# Mutating a minibinder against a bacterial CBS domain-containing protein

The target was a CBS domain-containing protein from bacteria.

Target sequence: MKTVRDVLNATGNEIISIAPHATVFEALRLLARKNVGAVLVMEGDRLVGIMSERDYARKVIMRGKSSKDTPVREIMTSQVLVVTPGSSLEDCMALMADKNIRHLPVVKEGEVSGVISIRDVVKALVAEKRRG

Starting minibinder: MEFYEIDEEELRRLFEEARQNEDNIVELPNGFTLRLAKDVDGNEFVAISREEDGRYAVNLYFYYEEDDKLFFMGPLALSEDEFRRLV

Predicted structure:
Amino acid sequence: MKTVRDVLNATGNEIISIAPHATVFEALRLLARKNVGAVLVMEGDRLVGIMSERDYARKVIMRGKSSKDTPVREIMTSQVLVVTPGSSLEDCMALMADKNIRHLPVVKEGEVSGVISIRDVVKALVAEKRRG
Amino acid sequence: MEFYEIDEEELRRLFEEARQNEDNIVELPNGFTLRLAKDVDGNEFVAISREEDGRYAVNLYFYYEEDDKLFFMGPLALSEDEFRRLV
């Protein structure tokens, strides 16, 4: 049975983050350059939110806001749900489906250790099915 | 709700074609349409969409000029009013 740790070991554990006062445009640049669908919003070592490409579409473009003048904290998700490295992929899938979210920060002993996406979870579960 | 499957090379070609068209639109198979649009800062993005039962299935791509690349920004299921505000 695969866990979050197994997926992170396979995909890497780079923490891609931005400050809450940074602009949405800076966050978009980071999403694009790192080829990820979400960035963590952090104040020092403290996780304060998550911002996704979905947030840009729904909260910036559709509201007619400037990505260059809007701080990430204005549009980020501040009530961030997290998982641990020991969490099962099935539990991650259930949580993502129940809460309609596509990304979960992974926290180990109070520290952010990575981010897992629904794409990572689905890919890992499909690979497990093909072995069986 | 069905979304248009596309690889990076085809997306790039259609993006360039749309930029040359007067309306910035390219018609695609099976009733899909590719449209260029801009946000309030003038940043370009691409919407590939089809209407189904009063809803729009939209694949959205942001054009990051510095890297000259299009980045997938997720599928959206939009109402007609939401789609009109997007494009």
């Amino acid at each position: 049975m695969k866990t979050v740790r197994d997926v992170l070991n396979a995909t890497g554990n780079e923490i891609i983050s931005i400050a809450p006062h940074a602009t949405v445009f800076e966050a978009l640049r980071l999403l694009a350059r790192k080829n990820v669908g979400a960035v963590l919003v952090m104040e020092g070592d403290r996780l304060v939110g998550i911002m996704s490409e979905r947030d840009y579409a729904r909260k910036v473009i559709m509201r007619g806001k400037s990505s260059k003048d809007t701080p990430v904290r204005e549009i980020m998700t501040s009530q961030v749900l997290v998982v641990t490295p020991g969490s099962s992929l099935e539990d991650c899938m259930a949580l993502m489906a129940d809460k309609n979210i596509r990304h979960l920060p992974v926290v180990k002993e109070g520290e952010v250790s990575g981010v897992i996406s629904i794409r990572d979870v689905v890919k890992a579960l499909v690979a497990e099915k093909r072995r069986g | 709700m069905e979304f248009y499957e596309i690889d990076e090379e085809e997306l790039r070609r259609l993006f360039e074609e749309a930029r040359q068209n007067e309306d910035n639109i390219v018609e695609l198979p099976n009733g899909f349409t590719l449209r260029l649009a801009k946000d309030v800062d003038g940043n370009e993005f691409v919407a590939i969409s089809r209407e189904e039962d009063g809803r729009y299935a939209v694949n959205l791509y942001f054009y990051y000029e510095e890297d000259d690349k299009l980045f997938f920004m997720g599928p959206l299921a939009l109402s007609e009013d939401e789609f009109r505000r997007l494009v």

All structures and outcomes here were computed rather than measured, so each statement about binding is a prediction drawn from a modeled interface.

## Candidate 1: Phe62Asp

Phe62Asp, on binder strand 4, reduced predicted binding relative to the starting design, which served as the first reference. The phenylalanine had rested against target Leu28 and Tyr56, and with aspartate the complex could not be modeled reliably. A short, charged side chain probably suited that hydrophobic patch poorly.

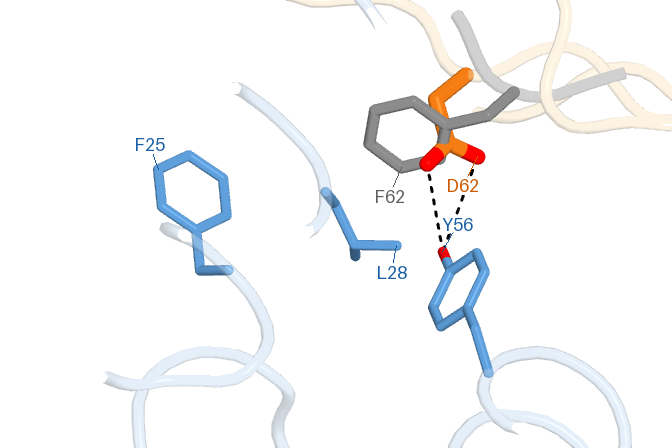
Phe62Asp, with the old side chain in gray, the new one in orange, and target Phe25, Leu28 and Tyr56 in blue. In every panel, a dashed line is a polar contact in that particular model; the text follows the consensus of the predictions, so the two can differ.

## Candidate 2: Leu78Ile

On strand 5, Leu78Ile was predicted to be harmless but brought no clear gain, so the reference stayed. Both side chains lay against target Met62. They share size and hydrophobicity, and the contact apparently tolerated the different branching.

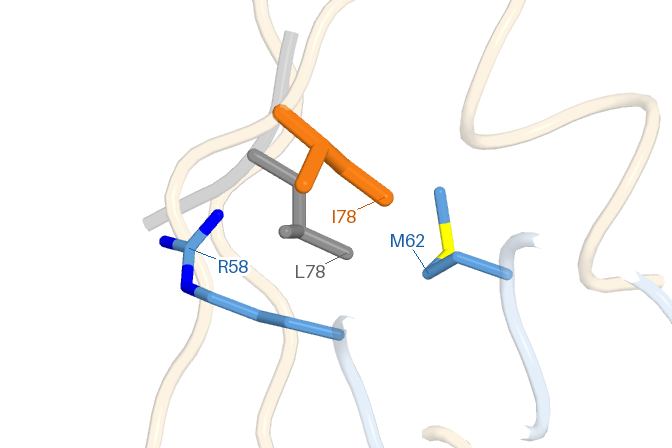
Leu78Ile beside target Arg58 and Met62.

## Candidate 3: Leu78Pro

Predicted affinity decreased sharply with Leu78Pro. Where leucine had met target Met62, proline left the binder without a dependable placement. Proline lacks an amide hydrogen and restricts the backbone, so it may have distorted strand 5 in a way isoleucine did not.

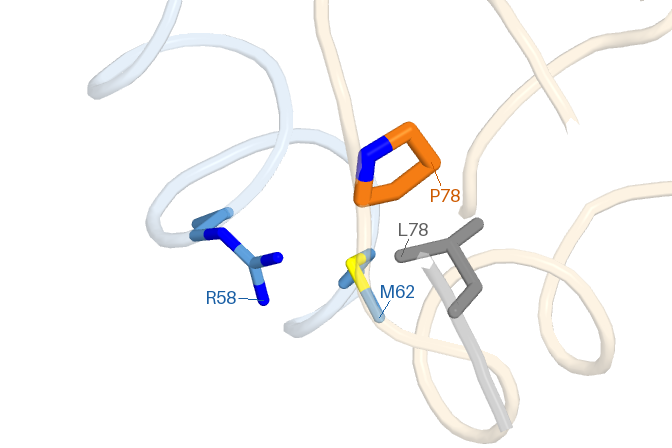
Leu78Pro laid onto the earlier design's pose, with target Arg58 and Met62.

## Candidate 4: Tyr64Asp

Tyr64Asp, on strand 4, improved predicted binding and became the reference. Tyrosine had hydrogen-bonded to target Arg29 and leaned on both that residue and Ala32. Aspartate stayed against Arg29 and formed a salt bridge with it, a pairing of opposite charges that plausibly explained the gain. Elsewhere, binder Glu66 settled against target Arg29 and binder Arg85 against target Met62, while binder Phe62 and Met73 lost contact with target Tyr56.

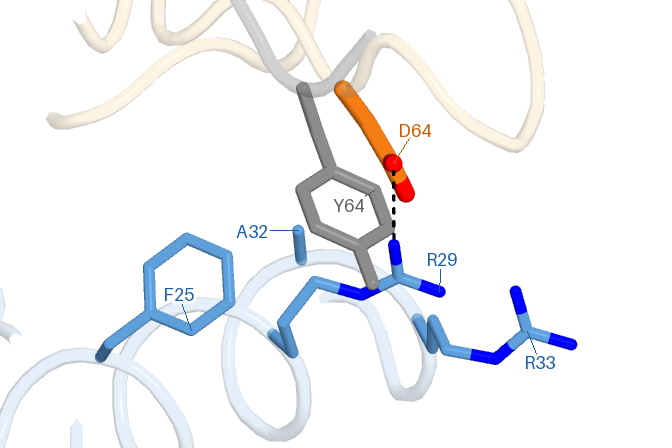
Tyr64Asp with target Phe25, Arg29, Ala32 and Arg33.

## Candidate 5: Ala77Val

The strand 5 mutation Ala77Val was predicted to be helpful, making Tyr64Asp/Ala77Val the reference. Alanine had only grazed target Arg58, whereas valine hydrogen-bonded to it through the binder's backbone. Binder Leu86 also gained contacts with target Ala57 and Met62. Because the new bond did not involve the valine side chain, the benefit was probably indirect: valine favors strand geometry and may have steadied this segment.

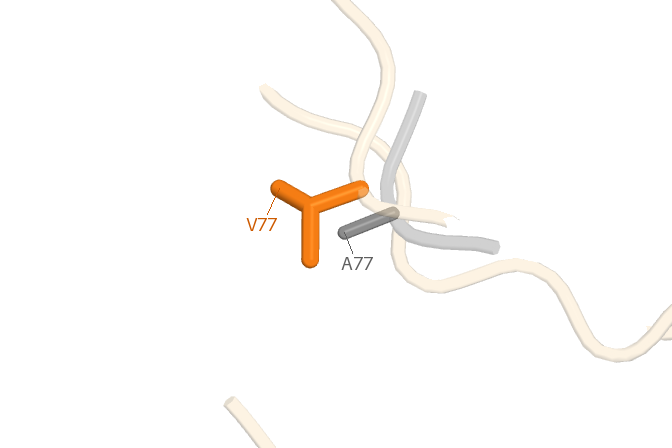
Ala77Val, with no target residue near enough to be drawn.

## Candidate 6: Pro29Glu

With Pro29Glu on binder strand 1, predicted binding was greatly reduced. Neither residue had a lasting contact with the target. Binder Phe45, Phe62 and Met73 picked up hydrophobic contacts, and binder Leu86 lost target Ala57, but these shifts did not explain so large a decrease.

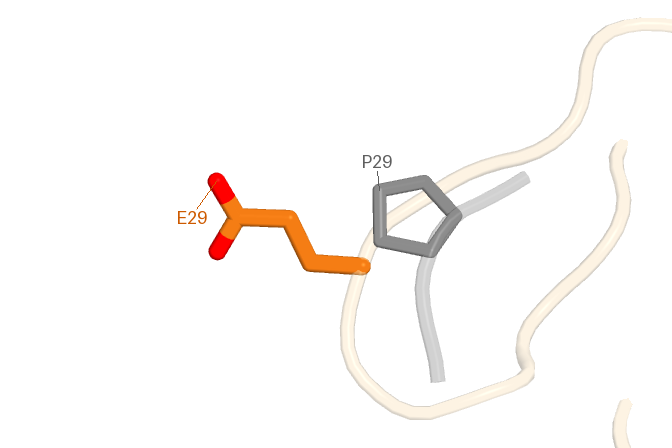
Pro29Glu, with no target residue close enough to appear.

## Candidate 7: Met73Ala

Met73Ala, on strand 5, was predicted to be very harmful. Methionine had reached target Glu53 and Tyr56, although the latter contact came and went between models. The alanine variant yielded no reliable complex, suggesting that a lone methyl group could not fill the space methionine had occupied.

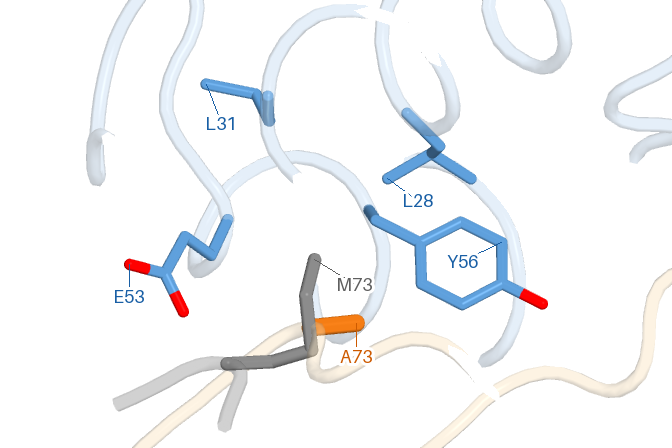
Met73Ala among target Leu28, Leu31, Glu53 and Tyr56.

## Candidate 8: Glu82His

In binder helix 2, Glu82His caused a large decrease in predicted affinity. Histidine kept the contact with target Met62 but lost glutamate's salt bridge to target Arg58. The backbone hydrogen bonds from binder Pro75 to target Arg102 and from binder Val77 to target Arg58 also disappeared. The negative charge may have held Arg58 in place and so supported the neighboring contacts.

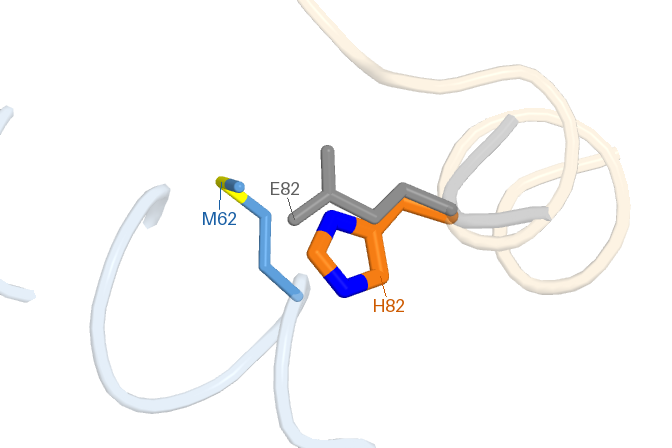
Glu82His near target Met62, with the old binder laid onto the new pose.

## Candidate 9: Leu86Arg

Leu86Arg, also in helix 2, strongly reduced predicted binding. Leucine had covered target Ala57, Ile61 and Met62. Arginine still touched the last two and hydrogen-bonded to their backbone, but no longer reached Ala57. Hydrogen bonds from binder Asn43 to target Ser67 and from binder Pro75 to target Arg102 were lost too. The new bonds apparently did not offset the cost of bringing a charge to a hydrophobic patch.

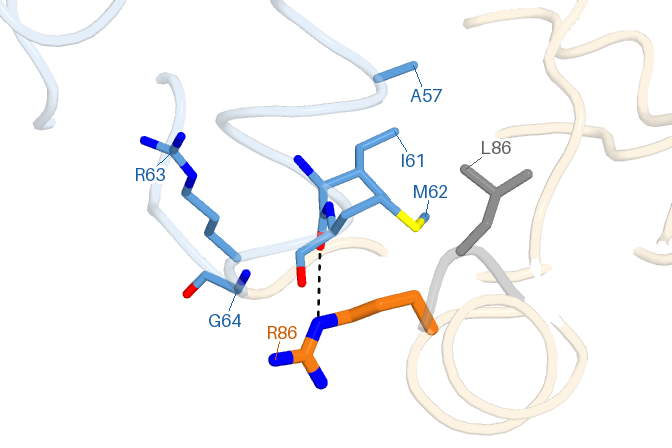
Leu86Arg with target Ala57, Ile61, Met62, Arg63 and Gly64.

## Candidate 10: Pro75Trp

Predicted affinity decreased steeply with Pro75Trp on strand 5. The backbone hydrogen bond to target Arg102 survived, but tryptophan did not reproduce proline's close fit against that residue. Proline's ring may also have fixed a local backbone shape that tryptophan could not maintain.

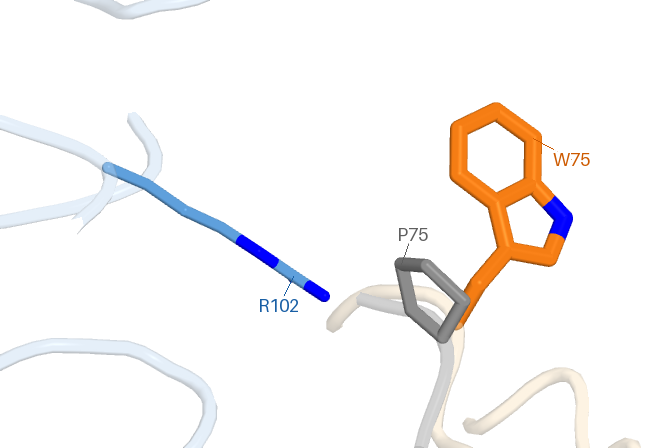
Pro75Trp next to target Arg102.

## Candidate 11: Glu82Tyr

Glu82Tyr, in helix 2, was predicted to be highly harmful. Glutamate had paired with target Arg58 and touched Met62, whereas the tyrosine variant could not be placed with confidence. Like histidine, tyrosine put a ring where the negative charge had been, strengthening the inference that the salt bridge mattered.

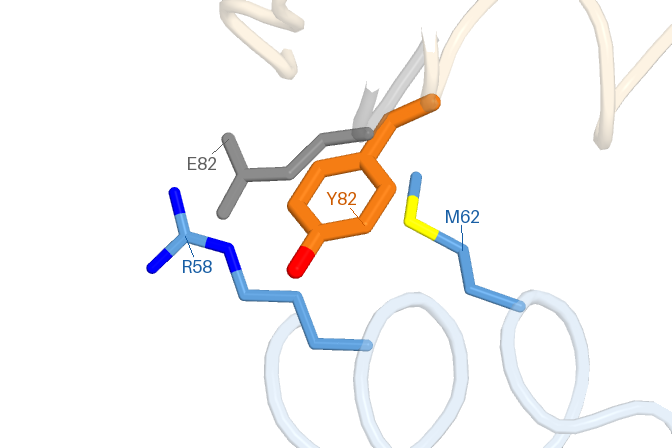
Glu82Tyr alongside target Arg58 and Met62.

## Candidate 12: Phe71Met

After Phe71Met on strand 5, predicted binding was much reduced. Methionine kept phenylalanine's contact with target Ala32 and added Leu31, so the local contacts did not account for the result. Among other shifts, binder Leu76, Arg85 and Leu86 lost target Arg54, Met62 and Ala57, respectively. The rigid ring may have helped seat the binder.

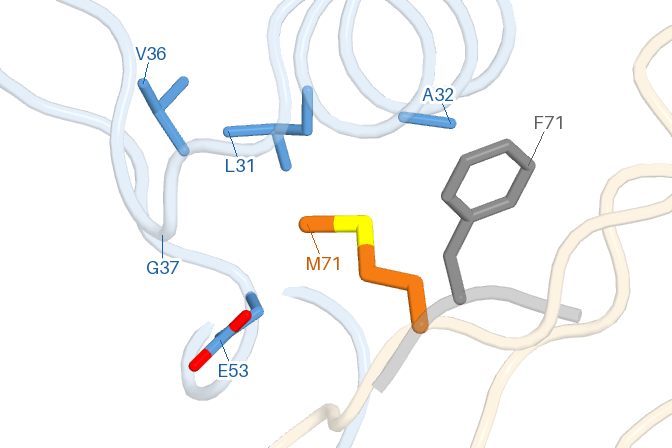
Phe71Met with target Leu31, Ala32, Val36, Gly37 and Glu53.

## Candidate 13: Arg85Tyr

The helix 2 mutation Arg85Tyr greatly decreased predicted affinity. Arginine had touched only target Met62, while tyrosine spread across Ile61, Met62 and Arg63. However, binder Glu66, Pro75 and Leu86 lost their packing against target Arg29, Arg102 and Ala57, respectively. Accommodating the ring may have disturbed the wider fit, despite some contacts gained elsewhere.

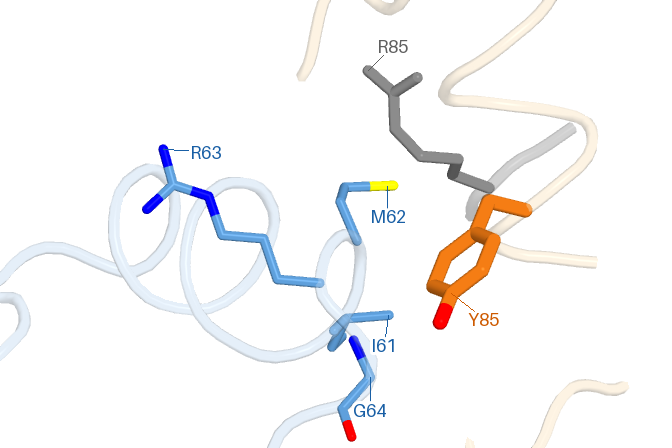
Arg85Tyr beside target Ile61, Met62, Arg63 and Gly64.

## Candidate 14: Leu76Phe

Leu76Phe, on strand 5, was predicted to be harmful. Phenylalanine retained leucine's contact with target Arg54 and also reached Ala57. Meanwhile, binder Leu86 lost target Ala57, binder Pro75 no longer pressed against target Arg102, and binder Val77 lost its hydrogen bond to target Arg58. The larger ring probably crowded its neighbors while offering no charge to pair with the arginines.

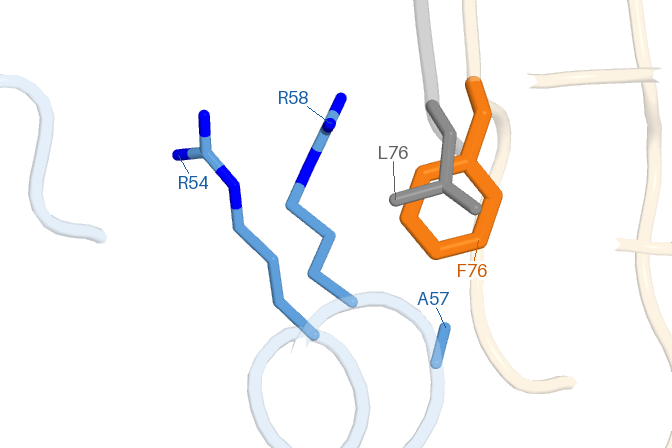
Leu76Phe with target Arg54, Ala57 and Arg58.

## Candidate 15: Leu76Asp

Predicted affinity increased with Leu76Asp, and Tyr64Asp/Leu76Asp/Ala77Val became the reference. Aspartate lay against target Arg54, as leucine had, and added salt bridges to target Arg58 and Arg102. Some packing was lost, including binder Pro75 against target Arg102 and binder Leu86 against target Met62, and binder Phe62 traded target Leu28 for Phe25. Placing a negative charge in this arginine cluster seemed to outweigh those losses.

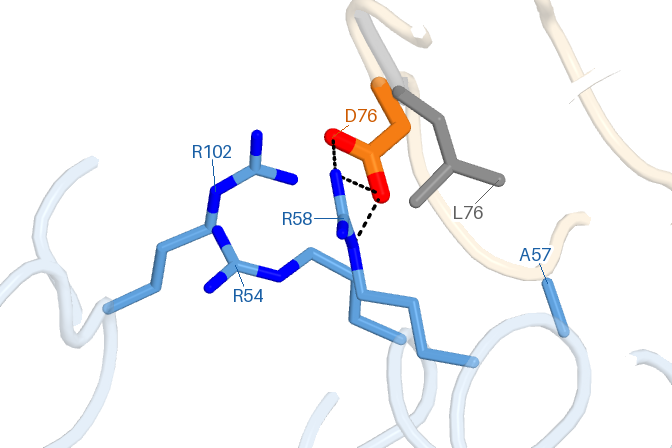
Leu76Asp among target Arg54, Ala57, Arg58 and Arg102.

## Candidate 16: Met73Asn

Against the new reference, Met73Asn on strand 5 reduced predicted binding. Methionine had rested on target Glu53. Asparagine instead hydrogen-bonded to that residue's backbone and touched target Tyr56. Together with the alanine result, this suggested that the site preferred a long, nonpolar side chain, for which a new hydrogen bond was an incomplete substitute.

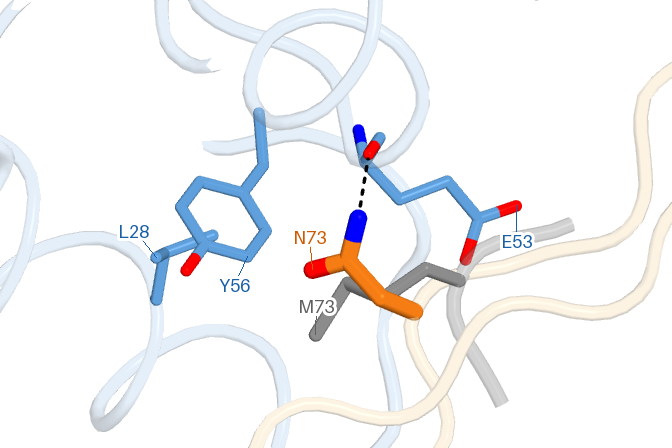
Met73Asn near target Leu28, Glu53 and Tyr56.

## Candidate 17: Asp64Glu

Asp64Glu left predicted binding essentially unchanged, and the reference kept aspartate on strand 4. Both acids formed the salt bridge to target Arg29. Binder Phe62 lost target Phe25 and binder Glu66 lost its packing against target Arg29, with little apparent cost. Charge seemed to matter more here than side-chain length.

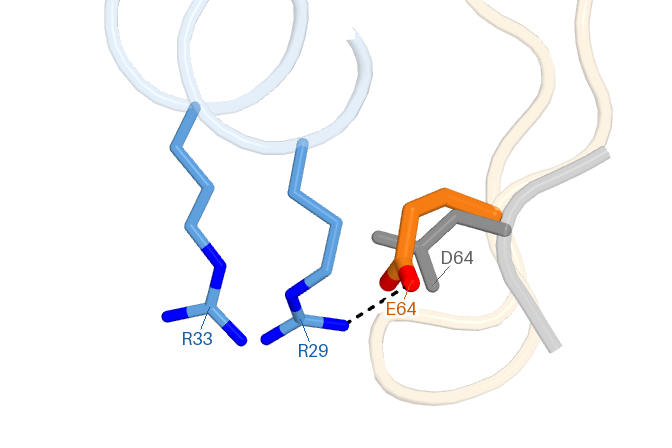
Asp64Glu with target Arg29 and Arg33.

## Candidate 18: Pro75Gln

On strand 5, Pro75Gln was predicted to be severely harmful. The backbone hydrogen bond to target Arg102 remained, and the only contact lost was between binder Asp76 and target Arg54, which hardly explained the size of the effect. Since tryptophan had fared similarly, proline's backbone constraint was a plausible common factor.

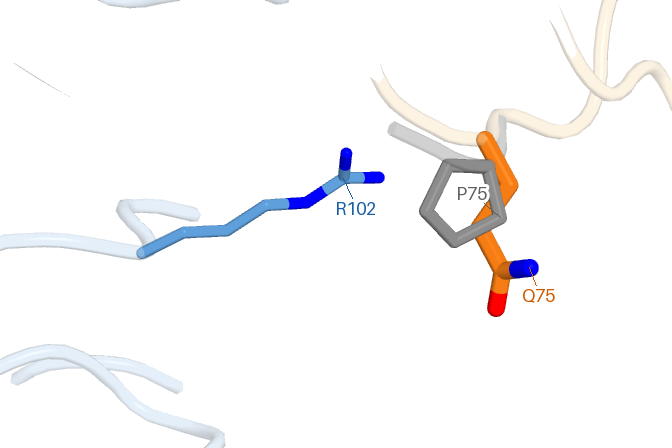
Pro75Gln beside target Arg102.

## Candidate 19: Asp76Gln

Asp76Gln, at the next position along strand 5, sharply decreased predicted affinity. Aspartate's salt bridges to target Arg58 and Arg102 vanished, and neutral glutamine merely brushed those residues and target Arg54 and Ala57. With leucine and phenylalanine also less favored, the site appeared to reward negative charge more than polarity or bulk.

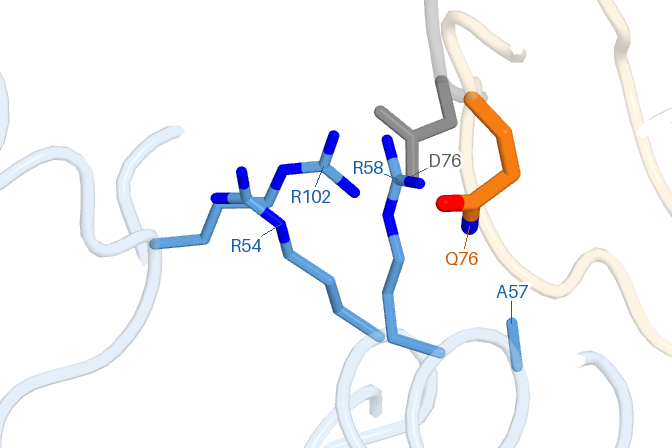
Asp76Gln with target Arg54, Ala57, Arg58 and Arg102.

## The final design: Tyr64Asp/Leu76Asp/Ala77Val

The best design overall carried Tyr64Asp/Leu76Asp/Ala77Val. Its predicted binding was greatly improved over the start, and its interface was modeled with confidence.

Final sequence: MEFYEIDEEELRRLFEEARQNEDNIVELPNGFTLRLAKDVDGNEFVAISREEDGRYAVNLYFYDEEDDKLFFMGPDVLSEDEFRRLV

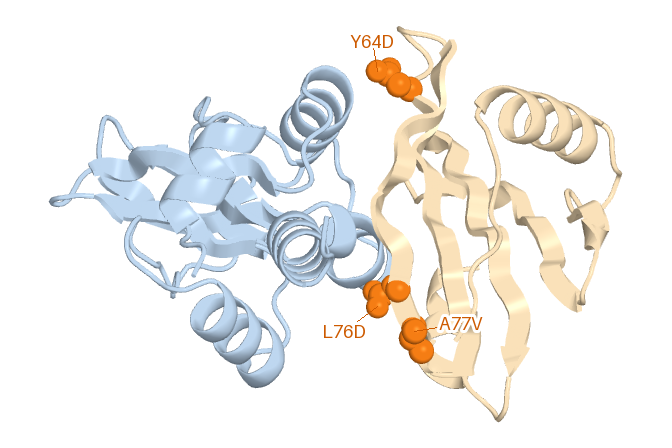
The whole final complex, with the target in pale blue, the binder in pale orange and the side chains of Tyr64Asp/Leu76Asp/Ala77Val as orange spheres.

## What this target wants from a binder

The predictions favored acidic side chains facing the target's arginines: aspartate or glutamate at binder position 64 for Arg29, aspartate at 76 for Arg58 and Arg102, and glutamate at 82 for Arg58. Binder Glu66 and Asp67 added salt bridges to target Arg33, and binder Asp39, Asp41 and Asn43 supplied hydrogen bonds around target Tyr56, Ser66 and Ser67, although these positions were never mutated.

Between the charges, the models preferred hydrophobic side chains on the binder: Phe62 by target Phe25 and Tyr56, Phe71 on target Ala32, Met73 against target Glu53, leucine or isoleucine at 78 on target Met62, and Leu86 on target Ala57 and Ile61. They also favored binder Pro75 and Val77, probably for shaping the backbone that bonded to target Arg102 and Arg58.

The predictions argued against removing the acids at binder positions 76 and 82, putting aspartate at 62 or arginine at 86, shortening Met73, introducing proline at 78, or replacing Pro75 or even Pro29, which had no steady target contact. Extra local contacts were no guarantee of higher predicted affinity, as Phe71Met, Leu76Phe and Arg85Tyr each touched more of the target yet lost contacts elsewhere.